# Antibody Fv variants against the 2Fe-2S ferredoxin of Buchnera aphidicola subsp. Schizaphis graminum

Target sequence: MPKIFFLPHKLLLPKGGCFECKEGETILNVALKNNIKLEHACEKSCACSTCHCIIRKGFLSLSGWSEKEEDVLDKAWGLESTSRLSCQAIIGNIDIEVQIPLYNTNYIIEN

Starting Fv, numbered sequentially along each chain: VH: QVQLVQSGAEVKKPGASVKVSCKAFGYTFTDDVIHWVRQAPGQGLEWVGWISLGNDDINYAQKFQGRVTMTRDTSISTAYMELSRLRSDDTAVYYCARSTLDEPEIAIWGQGTMVTVSS VL: DIQMTQSPSSVSASVGDRVTIACRASEHRRRWINWYQQRPGKAPQLLIYAKNTLQSGVPSRFSGSGSGTDFTLTINSLQPEDFATYYCQQYNSTGSTFGGGTKLEIK

A model of the two together, with the target as the first chain:
Amino acid sequence: MPKIFFLPHKLLLPKGGCFECKEGETILNVALKNNIKLEHACEKSCACSTCHCIIRKGFLSLSGWSEKEEDVLDKAWGLESTSRLSCQAIIGNIDIEVQIPLYNTNYIIEN
Amino acid sequence: QVQLVQSGAEVKKPGASVKVSCKAFGYTFTDDVIHWVRQAPGQGLEWVGWISLGNDDINYAQKFQGRVTMTRDTSISTAYMELSRLRSDDTAVYYCARSTLDEPEIAIWGQGTMVTVSS
Amino acid sequence: DIQMTQSPSSVSASVGDRVTIACRASEHRRRWINWYQQRPGKAPQLLIYAKNTLQSGVPSRFSGSGSGTDFTLTINSLQPEDFATYYCQQYNSTGSTFGGGTKLEIK
Repeated sequence: MPKIFFLPHKLLLPKGGCFECKEGETILNVALKNNIKLEHACEKSCACSTCHCIIRKGFLSLSGWSEKEEDVLDKAWGLESTSRLSCQAIIGNIDIEVQIPLYNTNYIIEN
Repeated sequence: QVQLVQSGAEVKKPGASVKVSCKAFGYTFTDDVIHWVRQAPGQGLEWVGWISLGNDDINYAQKFQGRVTMTRDTSISTAYMELSRLRSDDTAVYYCARSTLDEPEIAIWGQGTMVTVSS
Repeated sequence: DIQMTQSPSSVSASVGDRVTIACRASEHRRRWINWYQQRPGKAPQLLIYAKNTLQSGVPSRFSGSGSGTDFTLTINSLQPEDFATYYCQQYNSTGSTFGGGTKLEIK
């Protein structure tokens, strides 16, 4: 079973964490199952862009991305070349390492 | 320096198979991805597929599904591409090239292997 | 399949000129557009990845830009070593496609 490594996040997961996951799950689903309270953007008008995460290892092992995901990611704060929406990124068969951006330090946007 | 060195030129008849090798120097095969890209004479680049050297994850371009097989032997830092049921329009230079699962840009290319398919 | 349409197919230019090469994707691409340079008889070399990031060792006269479906490679102050064929590429977790190429010739 692949593992997901979340890098330390001072608000959501100060020490980081390593969790088992299954091929076919989204990164968001695994986070929520493990009480990592990623933002509920789809209910808050600023859609899935607040579920933005950055893949530090295993980027190409995840499912492909669509035009819709790219359009939403353009609105994300701190966009990087390996950015994904955690609700859209489906886990494959390789361990991944994920960074959750700090979205509520200087940019408190809960539309 | 990281370098990819490919096997030499091949001449094949239609219906035969060819297996091209790609040996890596200057680093250890780990989570690297080896791409195969071909270029027919006077034509542009065409992606054939890739293989992950860490776990044999493989993706082929749809055009080559059923005819191409990509393999690796990590003990000798070598990746292989085999193309079967060759046709004259498979005549091309075949390149191997390296990226990683983490950084998907293709920065390192082999020198190319000319495969000629003729009656 | 995502198609990459590259234009022009060839361009003649002089040393010192500014040259722009265009690439259009059949679907929106924002980040994973790469540009390669290929000299005759040589393997391609990466110039720009992720739309606008210069590969290490590539001169700053090269730049990439674009959004949506339209992307460009720009060469400012063309040098003699820049006469080559240029390819764009889109890249996804399941595959890739190249543009048809643009041959850059002297004069």

All structures and binding effects described here were computed, and experiments might show something different.

## Light-chain CDR1 and the CDR3 loops

The first step combined heavy-chain T to W at position 100 with light-chain E to Y at position 27, and was predicted to bind more weakly than the starting design. Heavy-chain T100 had only grazed target L60, while light-chain E27 had sat near the similarly charged target E67. The variant could not be placed reliably, so its contacts offered no explanation.

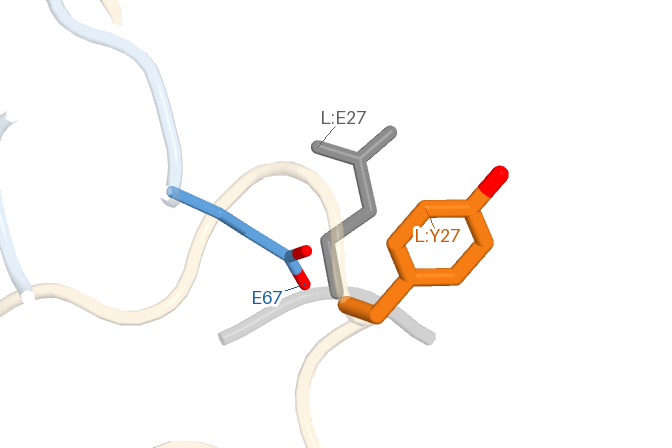
Light-chain E to Y at position 27 is overlaid on the earlier pose near target E67, with the old side chain gray, the new one orange and the target blue. These views use one predicted model apiece and draw its polar contacts as dashes; the description keeps to bonds found in a majority of the models.

Light-chain E to R at position 27 with H to M at position 28 left predicted binding about the same, and was not kept. R27 replaced the like-charge pairing with a salt bridge to target E67. However, M28 lost the histidine's hydrogen bonds to target E67 and D71, and light-chain R30 lost its salt bridge to D71. Gains and losses may have cancelled.

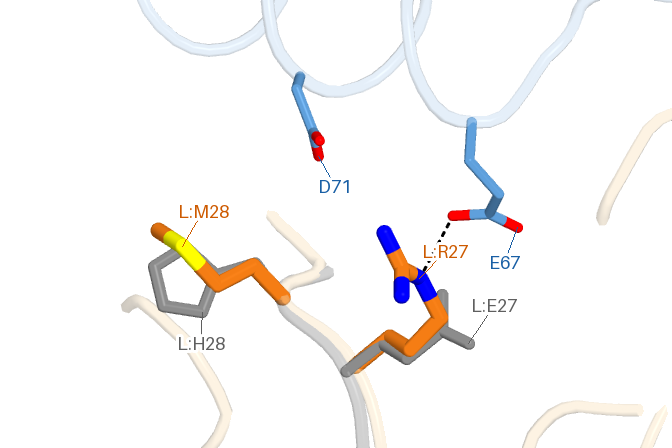
Light-chain E to R at position 27 and H to M at position 28 appear with target E67 and D71, the old binder overlaid on the new pose.

The calculation disfavored light-chain Y to P at position 91 together with N to M at position 92. Both original residues had lightly touched target L60 and W65, and the variant had no dependable pose. Proline restricts the backbone and may have distorted the loop, though its effect was not isolated.

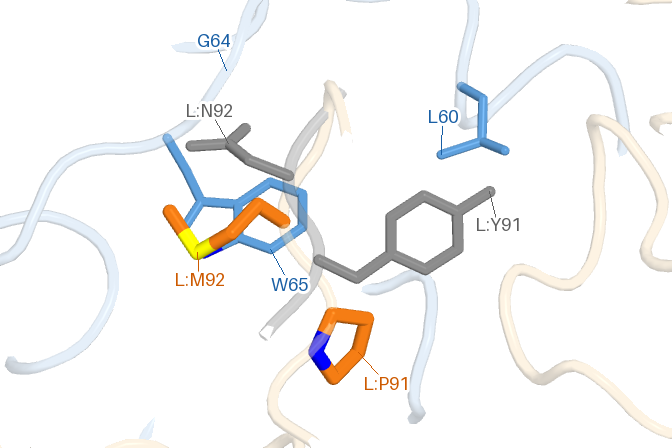
Light-chain Y to P at position 91 and N to M at position 92 are shown with target L60, G64 and W65.

Light-chain R to K at position 30 with R to Q at position 31 was predicted to bind more weakly. R30 had formed a salt bridge with target D71. R31 had paired with target E70 and hydrogen-bonded to the target backbone at E80, S81 and S83. The new pose was uncertain, but losing both arginines plausibly left this acidic patch short of partners.

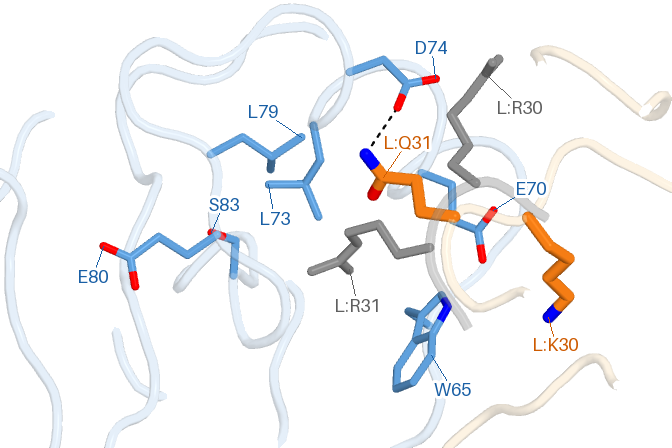
Light-chain R to K at position 30 and R to Q at position 31 are shown with target E70, D74, E80 and S83.

## Heavy-chain CDR2 and light-chain CDR1

Heavy-chain D to I at position 57 with light-chain H to S at position 28 made little difference to the prediction, so the starting design stayed. I57 rested against target S61, where the aspartate had made no lasting contact. S28 still touched target E67 but lacked the histidine's hydrogen bonds, perhaps offsetting that gain.

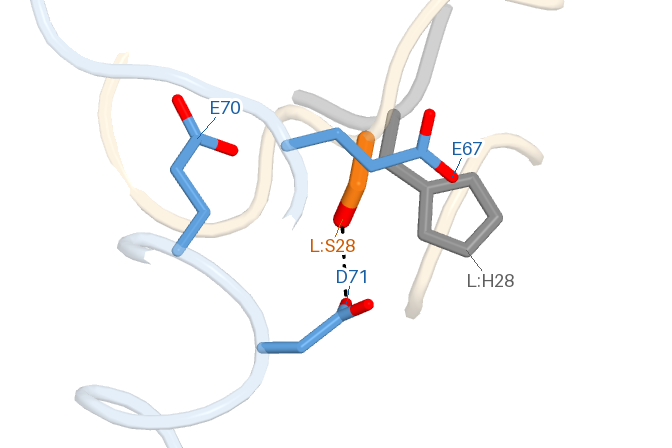
Light-chain H to S at position 28 is shown with target E67, E70 and D71.

## The loops around target F59, L60 and W65

Pairing heavy-chain P to I at position 104 with light-chain N to V at position 92 was disfavored by the calculation. P104 had lain against target F59 and L60, whereas N92 had made only glancing contact. No reliable pose emerged. The proline ring may both fit this hydrophobic patch and shape the loop, but either mutation could have been responsible.

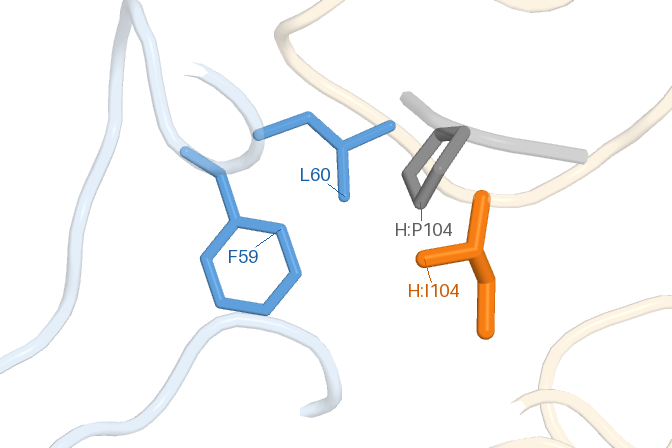
Heavy-chain P to I at position 104 is shown with target F59 and L60.

Heavy-chain L to S at position 101 with light-chain S to A at position 93 was predicted to bind more weakly. L101 had nestled against target L60 and I94, its backbone hydrogen-bonded to that of target F59 and L60. S93 had bonded to the backbone of target G64. The variant's placement was unclear, but a small polar serine probably could not replace leucine's hydrophobic contact.

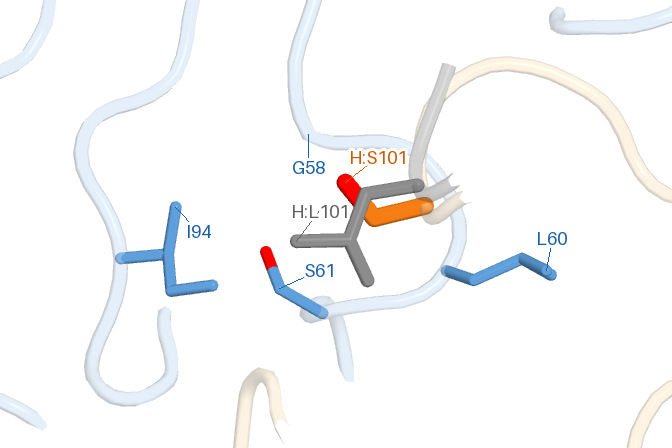
Heavy-chain L to S at position 101 is shown with target L60, S61 and I94.

Light-chain S to G at position 93, made alone, was favored by the calculation and gave the best design so far. Glycine gave up the hydrogen bond to target G64 and only brushed target L60, L62, G64 and W65. These contacts did not explain the gain, although removing the side chain may have let the loop settle more comfortably.

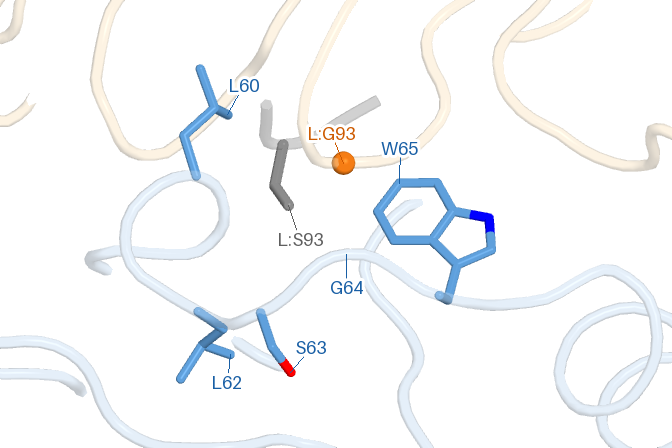
Light-chain S to G at position 93 is shown with target L60, L62, G64 and W65.

With G93 carried forward, light-chain Y to V at position 91 was predicted to bind more weakly. The tyrosine had by then been leaning on target L60 and W65, whereas valine scarcely reached W65. Light-chain N92 gained contact with W65, apparently too little to compensate.

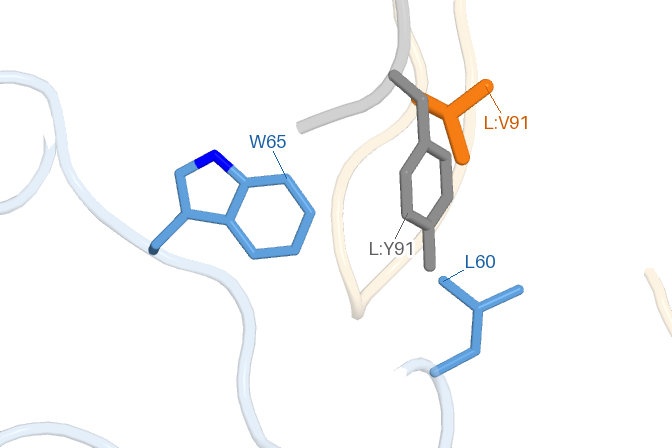
Light-chain Y to V at position 91 is shown with target L60 and W65.

The next step joined heavy-chain G to K at position 54 with light-chain Y to M at position 91. It was predicted to bind more tightly, and both mutations were kept. K54 reached target I94, where glycine had made no stable contact, while M91 only skimmed target W65. Since methionine lost packing much as valine had, the lysine may have supplied the gain, but it was never tested alone.

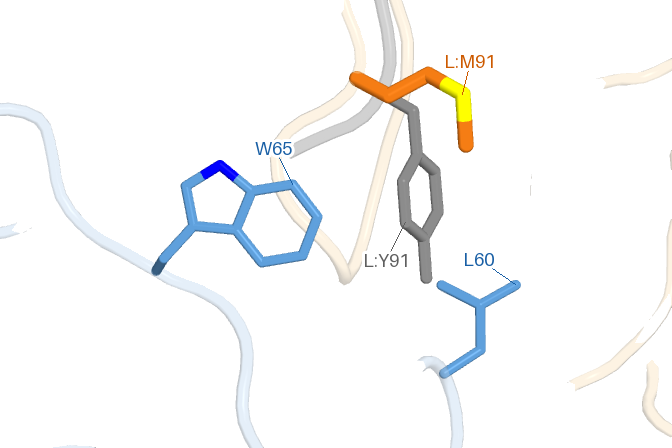
Light-chain Y to M at position 91 is shown with target L60 and W65.

## Light-chain CDR1 at the acidic helix

The calculation favored light-chain H to K at position 28 with R to Q at position 31, making this the best design so far. K28 retained the contacts with target E67 and formed a salt bridge with target D71. Q31 lay against target S81, without the arginine's backbone hydrogen bonds or its bridge to target E70. Light-chain R29 and R30 now paired with E70, and R30 released D71. This exchange of partners may explain why Q31 was accommodated here, unlike in the earlier step that also replaced R30.

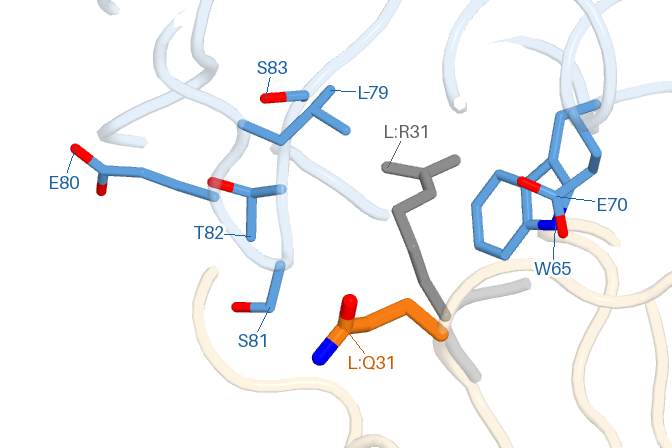
Light-chain R to Q at position 31 is shown with target E70, L79, S81 and S83.

## The hydrophobic patch and its borders

Heavy-chain P to S at position 104 with light-chain E to Y at position 27 was predicted to bind far more weakly than the best design so far. The proline had contacted target F59 and L60, and the glutamate had touched target E67. No trustworthy pose was obtained, and any relief of charge repulsion was apparently outweighed.

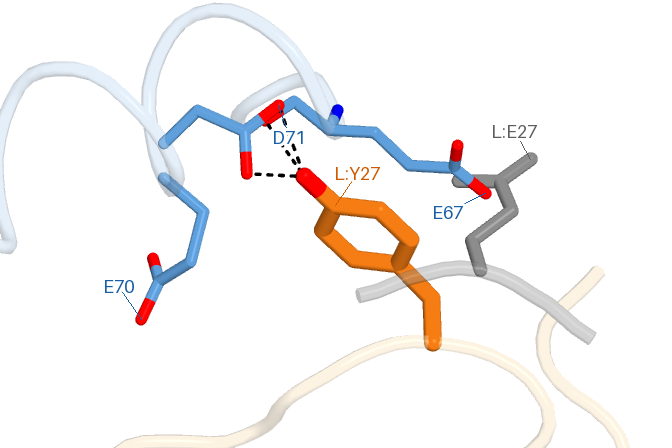
Light-chain E to Y at position 27 is shown with target E67, E70 and D71.

Heavy-chain P to F at position 104 with light-chain W to Y at position 32 was strongly disfavored by the calculation. W32 had fitted against target F59, W65 and S81 and hydrogen-bonded to the S81 backbone. Both mutations thus altered partners of target F59. The new geometry was unresolved, but aromatic character alone seemed insufficient.

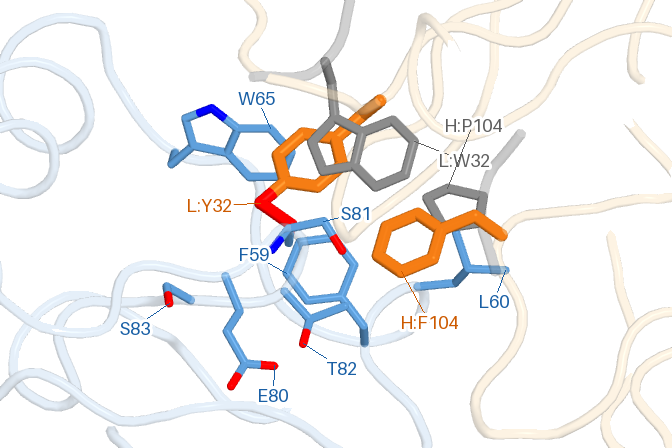
Heavy-chain P to F at position 104 and light-chain W to Y at position 32 are shown with target F59, L60, W65 and S81.

Combining heavy-chain P to R at position 104 with light-chain E to M at position 27 gave much weaker predicted binding. Methionine removed the negative charge near target E67, while arginine introduced a flexible, charged side chain where proline had met target F59 and L60. The pose was again uncertain. Every replacement of P104 accompanied a loss, suggesting that proline mattered, though each came with another mutation.

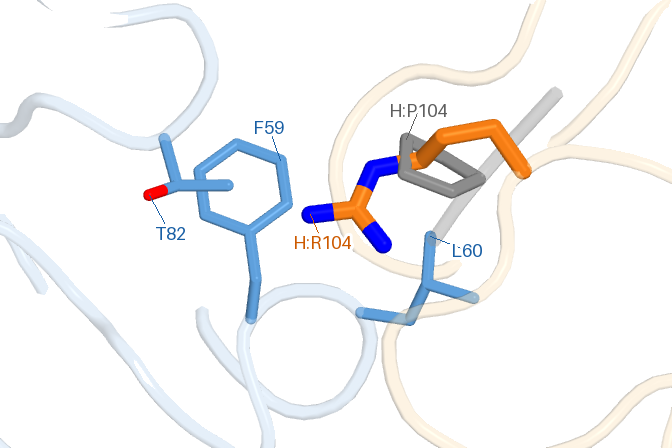
Heavy-chain P to R at position 104 is shown with target F59, L60 and T82.

The calculation strongly disfavored light-chain G to M at position 93. Where glycine had made only faint contact, methionine pressed against target L60, S63 and G64. Meanwhile, heavy-chain W50 lost target L60, light-chain E27 lost its packing against target E67, and light-chain N92 traded its backbone-to-backbone hydrogen bond with target W65 for other contacts there. The added bulk probably displaced its neighbors.

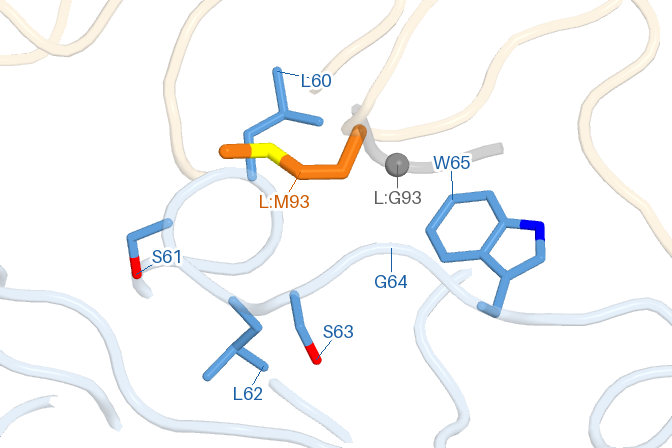
Light-chain G to M at position 93 is shown with target L60 through W65.

Heavy-chain L to R at position 101 was predicted to bind far more weakly. Leucine had combined backbone hydrogen bonds with packing against target L60, S61 and I94, and the arginine variant could not be positioned with confidence. This single mutation suggested that the largely nonpolar site was a poor match for a long, charged side chain.

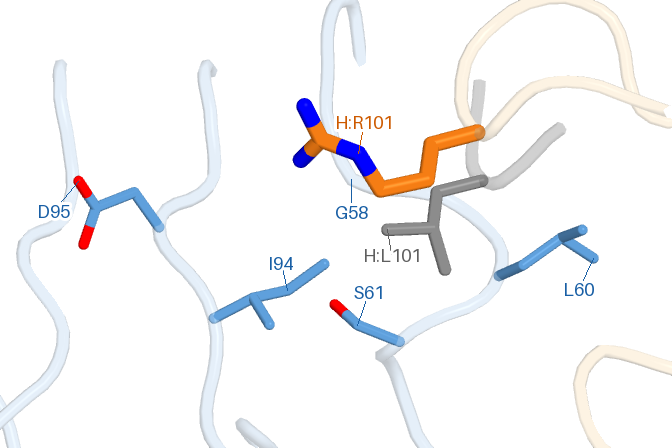
Heavy-chain L to R at position 101 is shown with target L60, S61, I94 and D95.

## The whole interface

The best design overall carried heavy-chain K54 and light-chain K28, Q31, M91 and G93. It was predicted to bind far more tightly than the starting design, with a confidently modelled interface.

Final sequence: VH: QVQLVQSGAEVKKPGASVKVSCKAFGYTFTDDVIHWVRQAPGQGLEWVGWISLKNDDINYAQKFQGRVTMTRDTSISTAYMELSRLRSDDTAVYYCARSTLDEPEIAIWGQGTMVTVSS VL: DIQMTQSPSSVSASVGDRVTIACRASEKRRQWINWYQQRPGKAPQLLIYAKNTLQSGVPSRFSGSGSGTDFTLTINSLQPEDFATYYCQQMNGTGSTFGGGTKLEIK

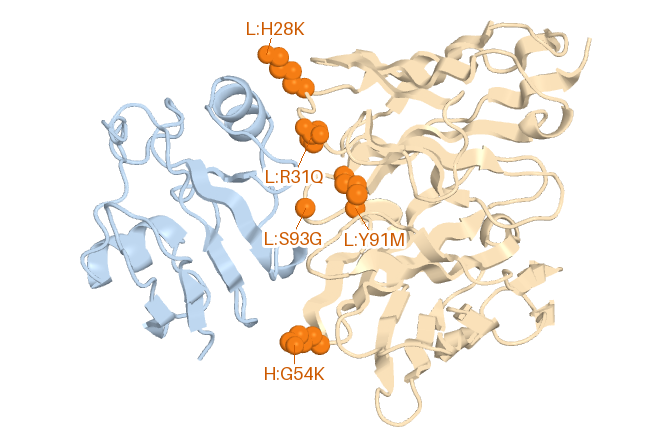
The final complex shows the target in pale blue, the binder in pale orange and side chains differing from the start as orange spheres.

Around target F59, L60, W65 and I94, the predictions favored closely fitting hydrophobic side chains: heavy-chain W50, L101 and P104, and light-chain W32. Of these, only L101 was tested alone. They also favored glycine at light-chain 93, beside the backbone hydrogen bond between light-chain N92 and target W65, and heavy-chain K54 in combination with light-chain M91.

Along the acidic helix, the favored design set light-chain K28, R29 and R30 against target E70 and D71, although an additional salt bridge did not guarantee a gain. The predictions argued against arginine at heavy-chain 101, bulk at light-chain 93 and valine at light-chain 91. With less certainty, they also argued against replacing heavy-chain P104 or removing light-chain R30 and R31 together.